A glutamate on an exposed strand, flanked by other glutamates, sits at the heart of this site on osmotically inducible protein OsmC from Actinomycetota. The binder is a nanobody, and each chain is numbered sequentially. Every structure and binding verdict here comes from calculation, not experiment.

Target: MSAARARVLEFGVSVDRDRISRSALGGSPIPREDEWWAEHLVLAGLVRCSLASMDYTAHRAGFEVVGAGEAHGTVTKREDDGRYAFVEVESHLEIELEPAPAAKVVRALIERAERGCFVGNSLTAEPRYRWTVNGEEIE

Starting nanobody: QVQLQESGGGLVQPGGSLRLSCAASGSDRPLSAMGWYRQPPGKQREWVATIYLGGLKFYADSVKGRFAISRDNAKNTVYLQMNDLKPEDTAVYYCNASRLRKESWGQGTQVTVSS

Here is the predicted structure of the unmutated complex.
């Protein structure tokens, strides 16, 4: 049996001369913010993608879910090509699930959520994820 | 049915410190998010800080570096250490706690920063 064809998802943004950023989906533009560097936007995108992936995964498994998170990244010169890039990325996701799942189910949800995070999958520095679920840190 | 009880408000001079406490009762399980809002005189309530059960913390820009949120999960209590207080910090401070999207609010404690 042949494999199913891959889904193709397209995303677009624009950034004008005043650094106002617009999504192809619309919504309120993101204005120029001097404290928001491109690296911060990448890290924010990682957290939002990770939370969205967990939302989808948990909802499809029959759970209510809410979450928040943070991420940190280190940029330095890579040994293999001499270019400056993220070399370490860590993300901490704090989620609440209802009803409270068994530990085996929690680990399965996390595995699927990490696999489903497009931004995380796209980084050359593989993110190190830490998950806290219902107050318990998960290995 | 979750009840929140704030304490620790009062009158303090500019540059001073106060520590607010908020104890939660009426819940069999720890609240996933606990935090503080404030309502300055004649203004809308505004967010101050939030702490999650696992220790993740967030602060409003206006208090970052001056305020510190913490919690004691065994006592189901959240704290707000307020340092370097300014007249602009004068407000009624409200405790907020939630589990999933169900919120509870305290009745508030007055903080007045005046010379």

The target's E94, E96 and E98 form an acidic row beside the strand running from E64 to E70, near a loop carrying N134 and G135. Each round alters the parent, the best design so far. Substitutions are always in the binder, and their contact partners are in the target.

Round 1 makes L100V in CDR3, where leucine lies against E64, E96 and E98 and hydrogen-bonds to E96 through its backbone. Predicted affinity falls sharply, and no reliable pose emerges. The shorter, β-branched valine may fit this surface poorly.

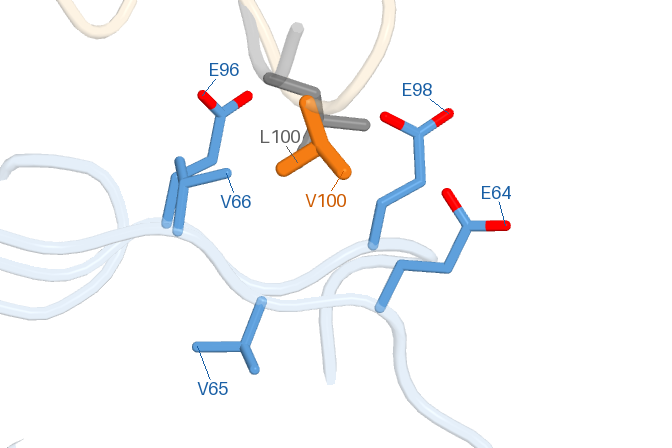
L100V near target E64, E96 and E98, with the old side chain gray, the new one orange and target residues blue. These views use one predicted model apiece and draw its polar contacts as dashes; the text counts only contacts that most of the models share.

Round 2 tries L56M in CDR2, replacing a leucine that rests on A68, G69 and E70. The calculation favors it, and it becomes the parent. Methionine keeps those contacts, reaches H92 and E94, and adds a backbone hydrogen bond to E94. Its longer, flexible chain probably spans the neighboring strands better.

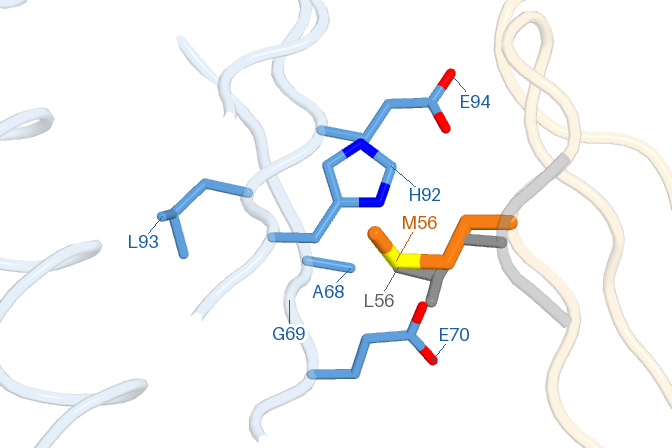
L56M with target A68 to E70 and H92 to E94.

Round 3 introduces L53T/R101K. In CDR2, L53 touches G135 and its backbone bonds to E94; in CDR3, R101 contacts V66 and hydrogen-bonds to the V65 backbone. The variant scores far below the parent and cannot be placed confidently. Threonine's smaller surface or lysine's lack of a guanidinium group could be responsible.

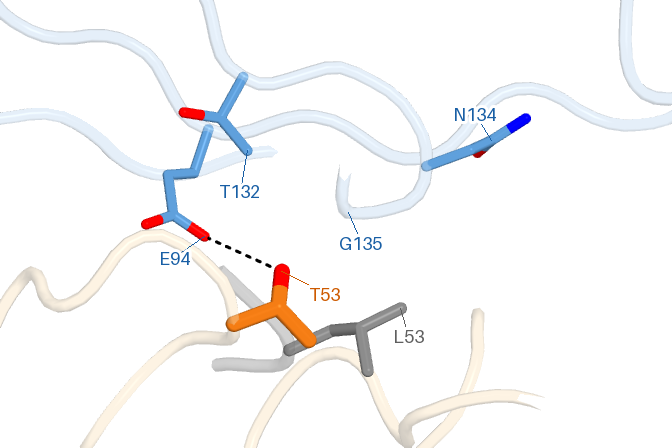
L53T beside target E94, N134 and G135.

In round 4, Y52F/G54I alters a CDR2 tyrosine lying on A68 and E94 and a glycine whose backbone bonds to E94. Predicted affinity is much lower, with no dependable pose. Isoleucine may crowd the turn, though the lost tyrosine hydroxyl could also matter.

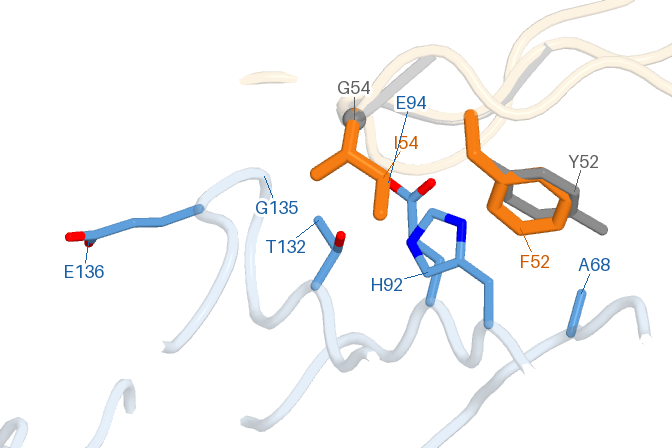
Y52F/G54I laid onto the parent's pose near target A68, E94 and G135.

Round 5 combines Y52F/L100G, changing the same tyrosine and the leucine that covers E64, E96 and E98. The pair is strongly disfavored by the calculation, and its binding mode is unresolved. Glycine presumably gives up packing and loosens CDR3, but its effect cannot be separated from that of Y52F.

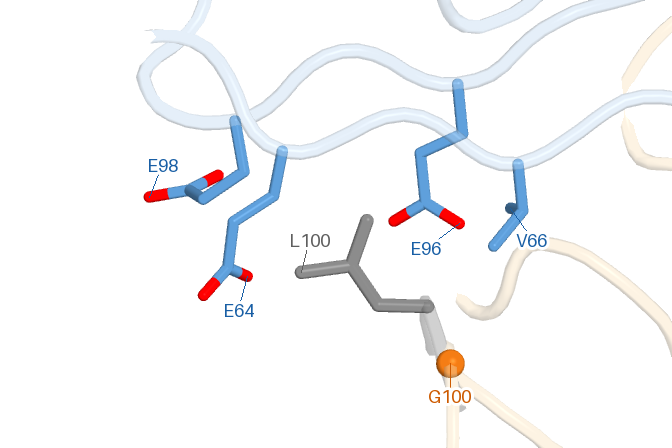
L100G on the parent's pose, facing target E64, E96 and E98.

Round 6 tests G54R/F58T, at the glycine bonded to E94 and the CDR2 phenylalanine resting on A68. Predicted affinity falls steeply, leaving no credible pose. Arginine may be too bulky here despite the acidic surroundings, or threonine too short to replace the ring.

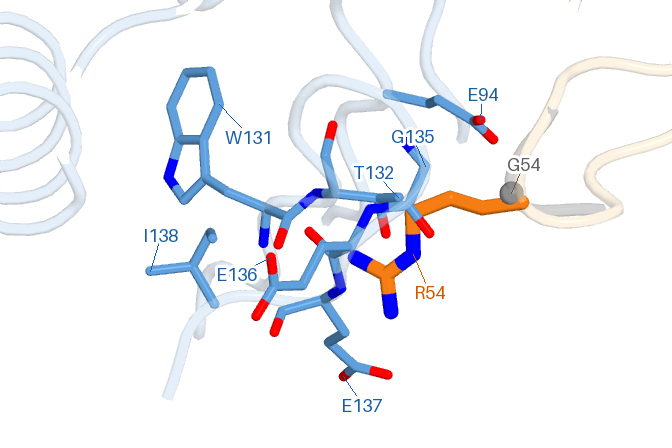
G54R overlaid on the parent's pose near target E94, T132 and G135 to I138.

Round 7 makes K57T, at a CDR2 lysine with no persistent target contact. It is predicted to be highly deleterious, and the complex becomes uncertain. The contacts do not explain this result.

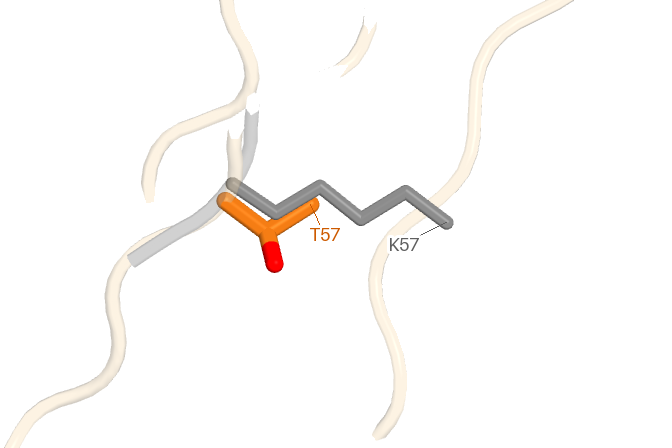
K57T, with no target residue near enough to draw.

Round 8 brings Y52L/L100M, replacing the tyrosine on A68 and E94 and the leucine on E64, E96 and E98. It scores above the parent, and both substitutions carry forward. L52 touches only E94, while M100 retains the old contacts and adds V65 and V66. Methionine's reach toward these valines plausibly helps, although neither substitution is tested alone.

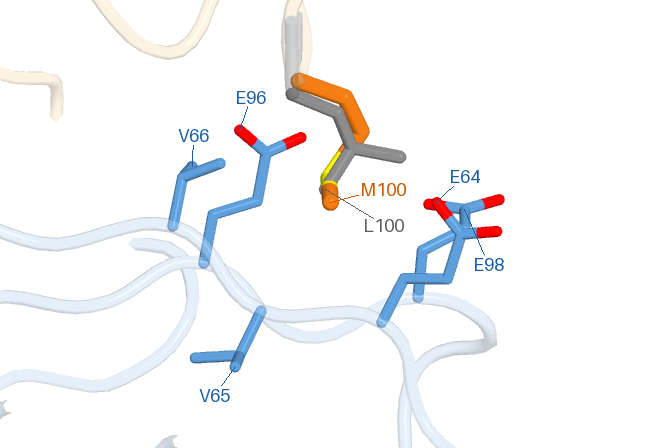
L100M with target E64 to V66, E96 and E98.

Round 9 applies G54N/M56L. G54 bonds to E94, and M56 now lies along A68, G69, E70 and H92. The calculation heavily disfavors the variant and finds no convincing pose. Leucine reverses an earlier gain, and asparagine may strain the turn.

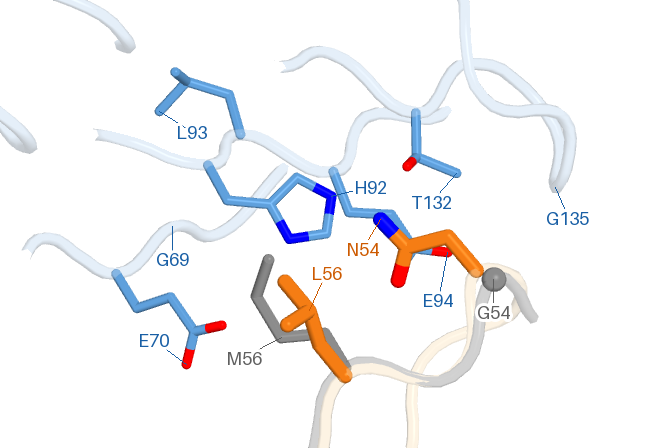
G54N/M56L on the parent's pose near target G69, E70, H92 and E94.

Round 10 examines L52I/F58M, whose original side chains meet E94 and A68, respectively. Predicted affinity is far lower, and placement is unreliable. Both positions stay hydrophobic, so shape is a likely cause, through either β-branching or loss of the flat ring.

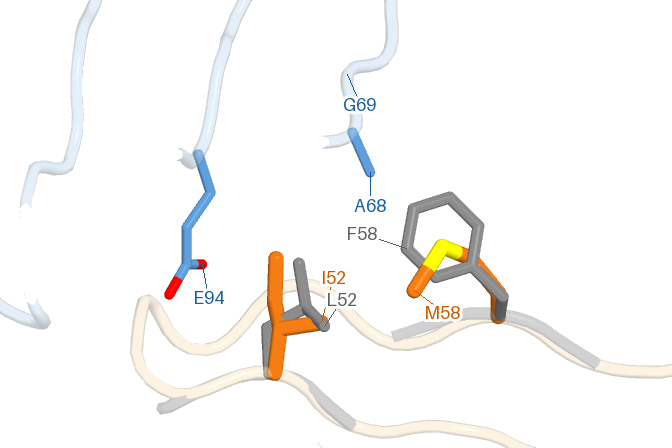
L52I/F58M laid onto the parent's pose beside target A68, G69 and E94.

Round 11 makes L53R/F58Q. L53 touches G135 and bonds to E94 through its backbone, while F58 rests on A68. Predicted affinity rises, giving a new parent. R53 forms a salt bridge with E96, hydrogen-bonds to the N134 backbone and lies against N134 and G135. Q58 hydrogen-bonds to the G69 backbone. Together, these polar contacts apparently outweigh the loss of the hydrogen bonds that binder S32 and the M100 backbone made to E96.

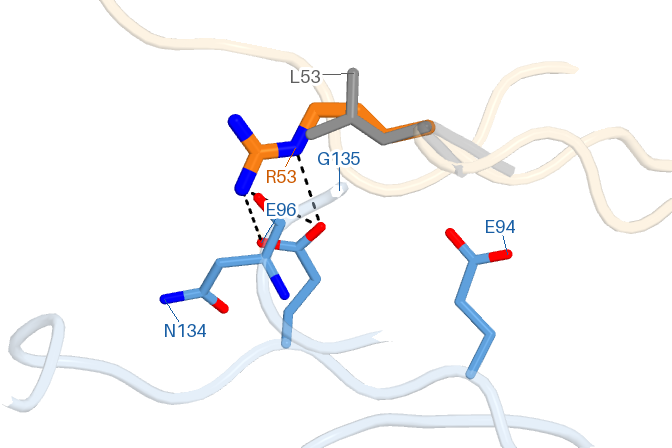
L53R among target E94, E96, N134 and G135.

Round 12 tries M100Q/R101M. M100 spans E64 to V66, E96 and E98, while R101 touches V66 and bonds to the V65 backbone. The pair scores far below the parent, without a trustworthy pose. Glutamine may be too polar for the valines, and a methionine side chain cannot donate arginine's hydrogen bond.

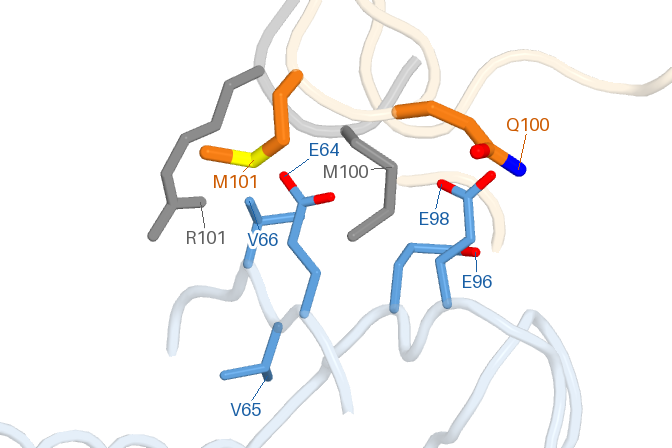
M100Q/R101M on the parent's pose with target E64 to V66, E96 and E98.

In round 13, G54L/M56A changes residues whose backbones both bond to E94, with M56 also covering A68 to E70 and H92 to E94. This is predicted to be severely deleterious, and no clear pose results. Added bulk in the turn and lost packing across the strands could each contribute.

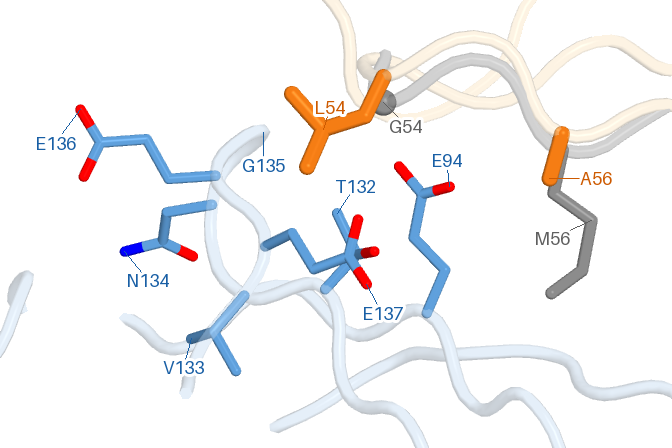
G54L/M56A overlaid on the parent's pose near target E94 and T132 to E137.

Round 14 introduces M100V/R101Q, at the methionine spanning E64 to V66, E96 and E98 and the arginine engaging V65 and V66. Predicted affinity falls a long way. V100 keeps the same partners, but Q101 shifts to touch and hydrogen-bond with E64, and binder R99 loses its salt bridge to E98. The cost may lie in this rearrangement of CDR3 contacts.

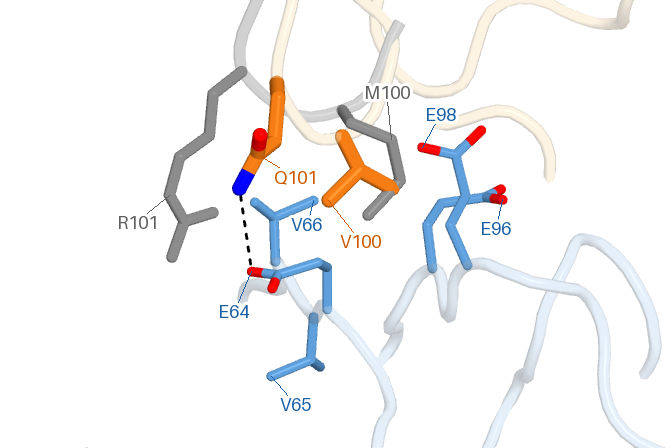
M100V/R101Q facing target E64 to V66, E96 and E98.

Round 15 tests G55R/M56L. G55 in CDR2 only grazes E94, whereas M56 covers A68 to E70 and H92 to E94. The variant is disfavored by the calculation. R55 still hardly meets E94, and L56 keeps the backbone bond to E94 but loses H92 and L93. Leucine's shorter reach is a likely cause, consistent with round 2.

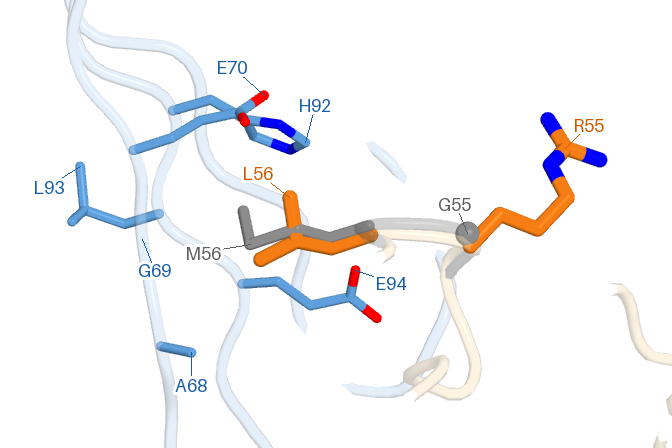
G55R/M56L beside target A68 to E70 and H92 to E94.

Round 16 applies G54D/R101S to the glycine bonded to E94 and the arginine on V65 and V66. Predicted affinity is much lower, and the pose is undetermined. Adding an acid and removing a base probably suits this glutamate-rich surface badly, and the turn may lack room for any side chain.

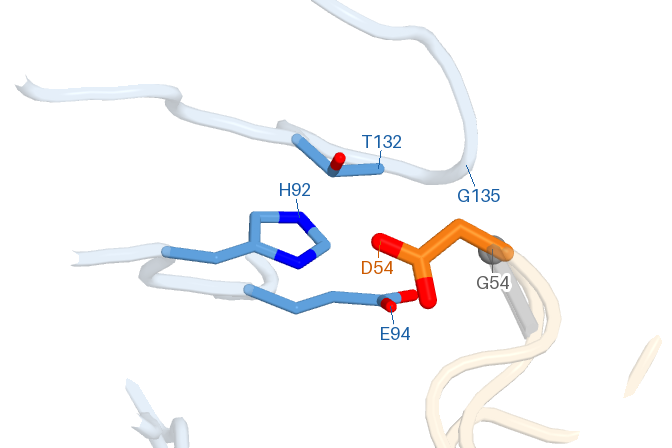
G54D on the parent's pose near target H92, E94, T132 and G135.

Round 17 makes R53P/R101I, replacing the arginine that engages E96, N134 and G135 and the one on V65 and V66. It scores far below the parent, with no secure placement. Neither new side chain can donate a hydrogen bond, and proline may also distort CDR2.

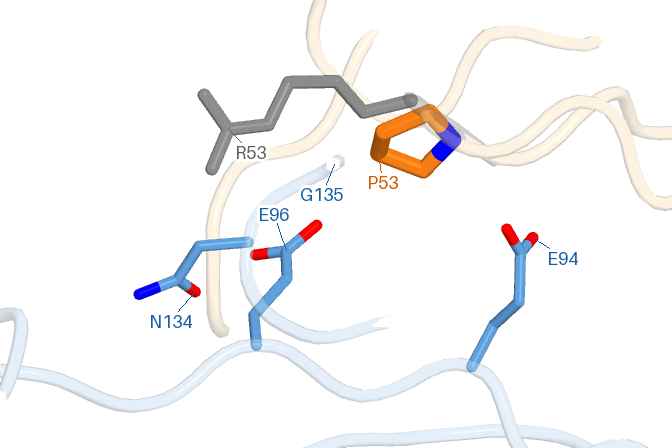
R53P with target E94, E96, N134 and G135.

Round 18 tries R53L/Q58L. R53 pairs with E96 and bonds to the N134 backbone, while Q58 bonds to the G69 backbone. Predicted affinity falls. L53 touches only G135, and L58 just brushes A68. Binder S32 and the M100 backbone regain their hydrogen bonds to E96, which seemingly does not offset the lost polar contacts.

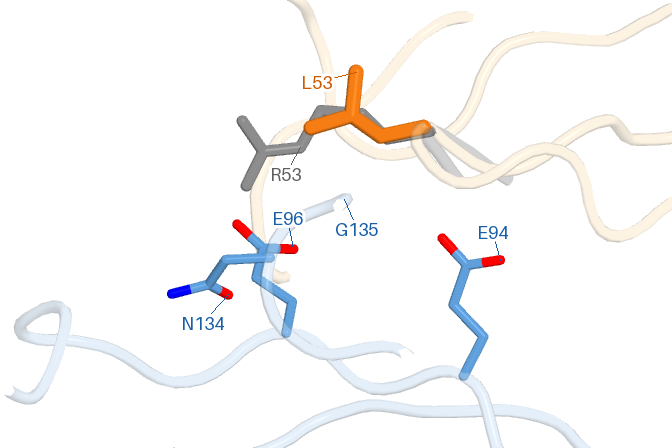
R53L near target E94, E96, N134 and G135.

The best design is the one from round 11. It carries Y52L/L53R/L56M/F58Q/L100M, has a confidently modelled interface and is far above the start in predicted affinity.

Final nanobody: QVQLQESGGGLVQPGGSLRLSCAASGSDRPLSAMGWYRQPPGKQREWVATILRGGMKQYADSVKGRFAISRDNAKNTVYLQMNDLKPEDTAVYYCNASRMRKESWGQGTQVTVSS

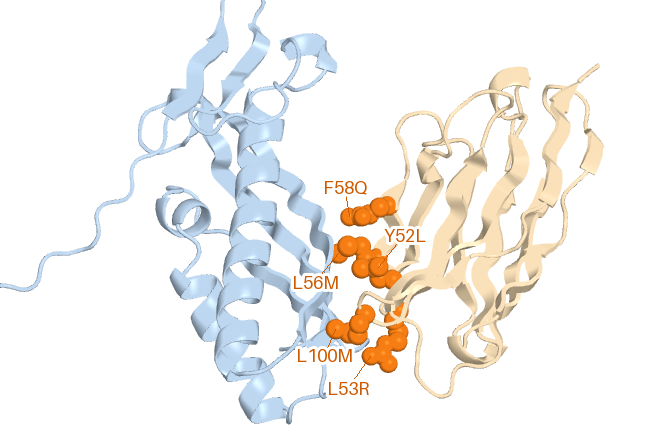
The final complex, with the target pale blue, the binder pale orange and side chains that differ from the start as orange spheres.

The predictions favor a binder whose CDR2 and CDR3 lay long, flexible hydrophobic side chains across the target's strands: methionine at 56, reaching from A68 to H92 and E94, and at 100, reaching from V66 to the acidic row. Around these they favor side chains that pair with glutamates or exposed backbone: R53 with E96 and N134, Q58 with G69, R99 with E98, and R101 with V65. Leucine suffices at 52, against E94.

They also favor keeping the binder's G54 and K57, and avoiding shorter side chains at 56 and 100, nonpolar replacements for R53 and Q58, and any tested replacement for R101. Only L56M, L100V and K57T are tested alone, so the other preferences are inferred from paired substitutions or modelled contacts.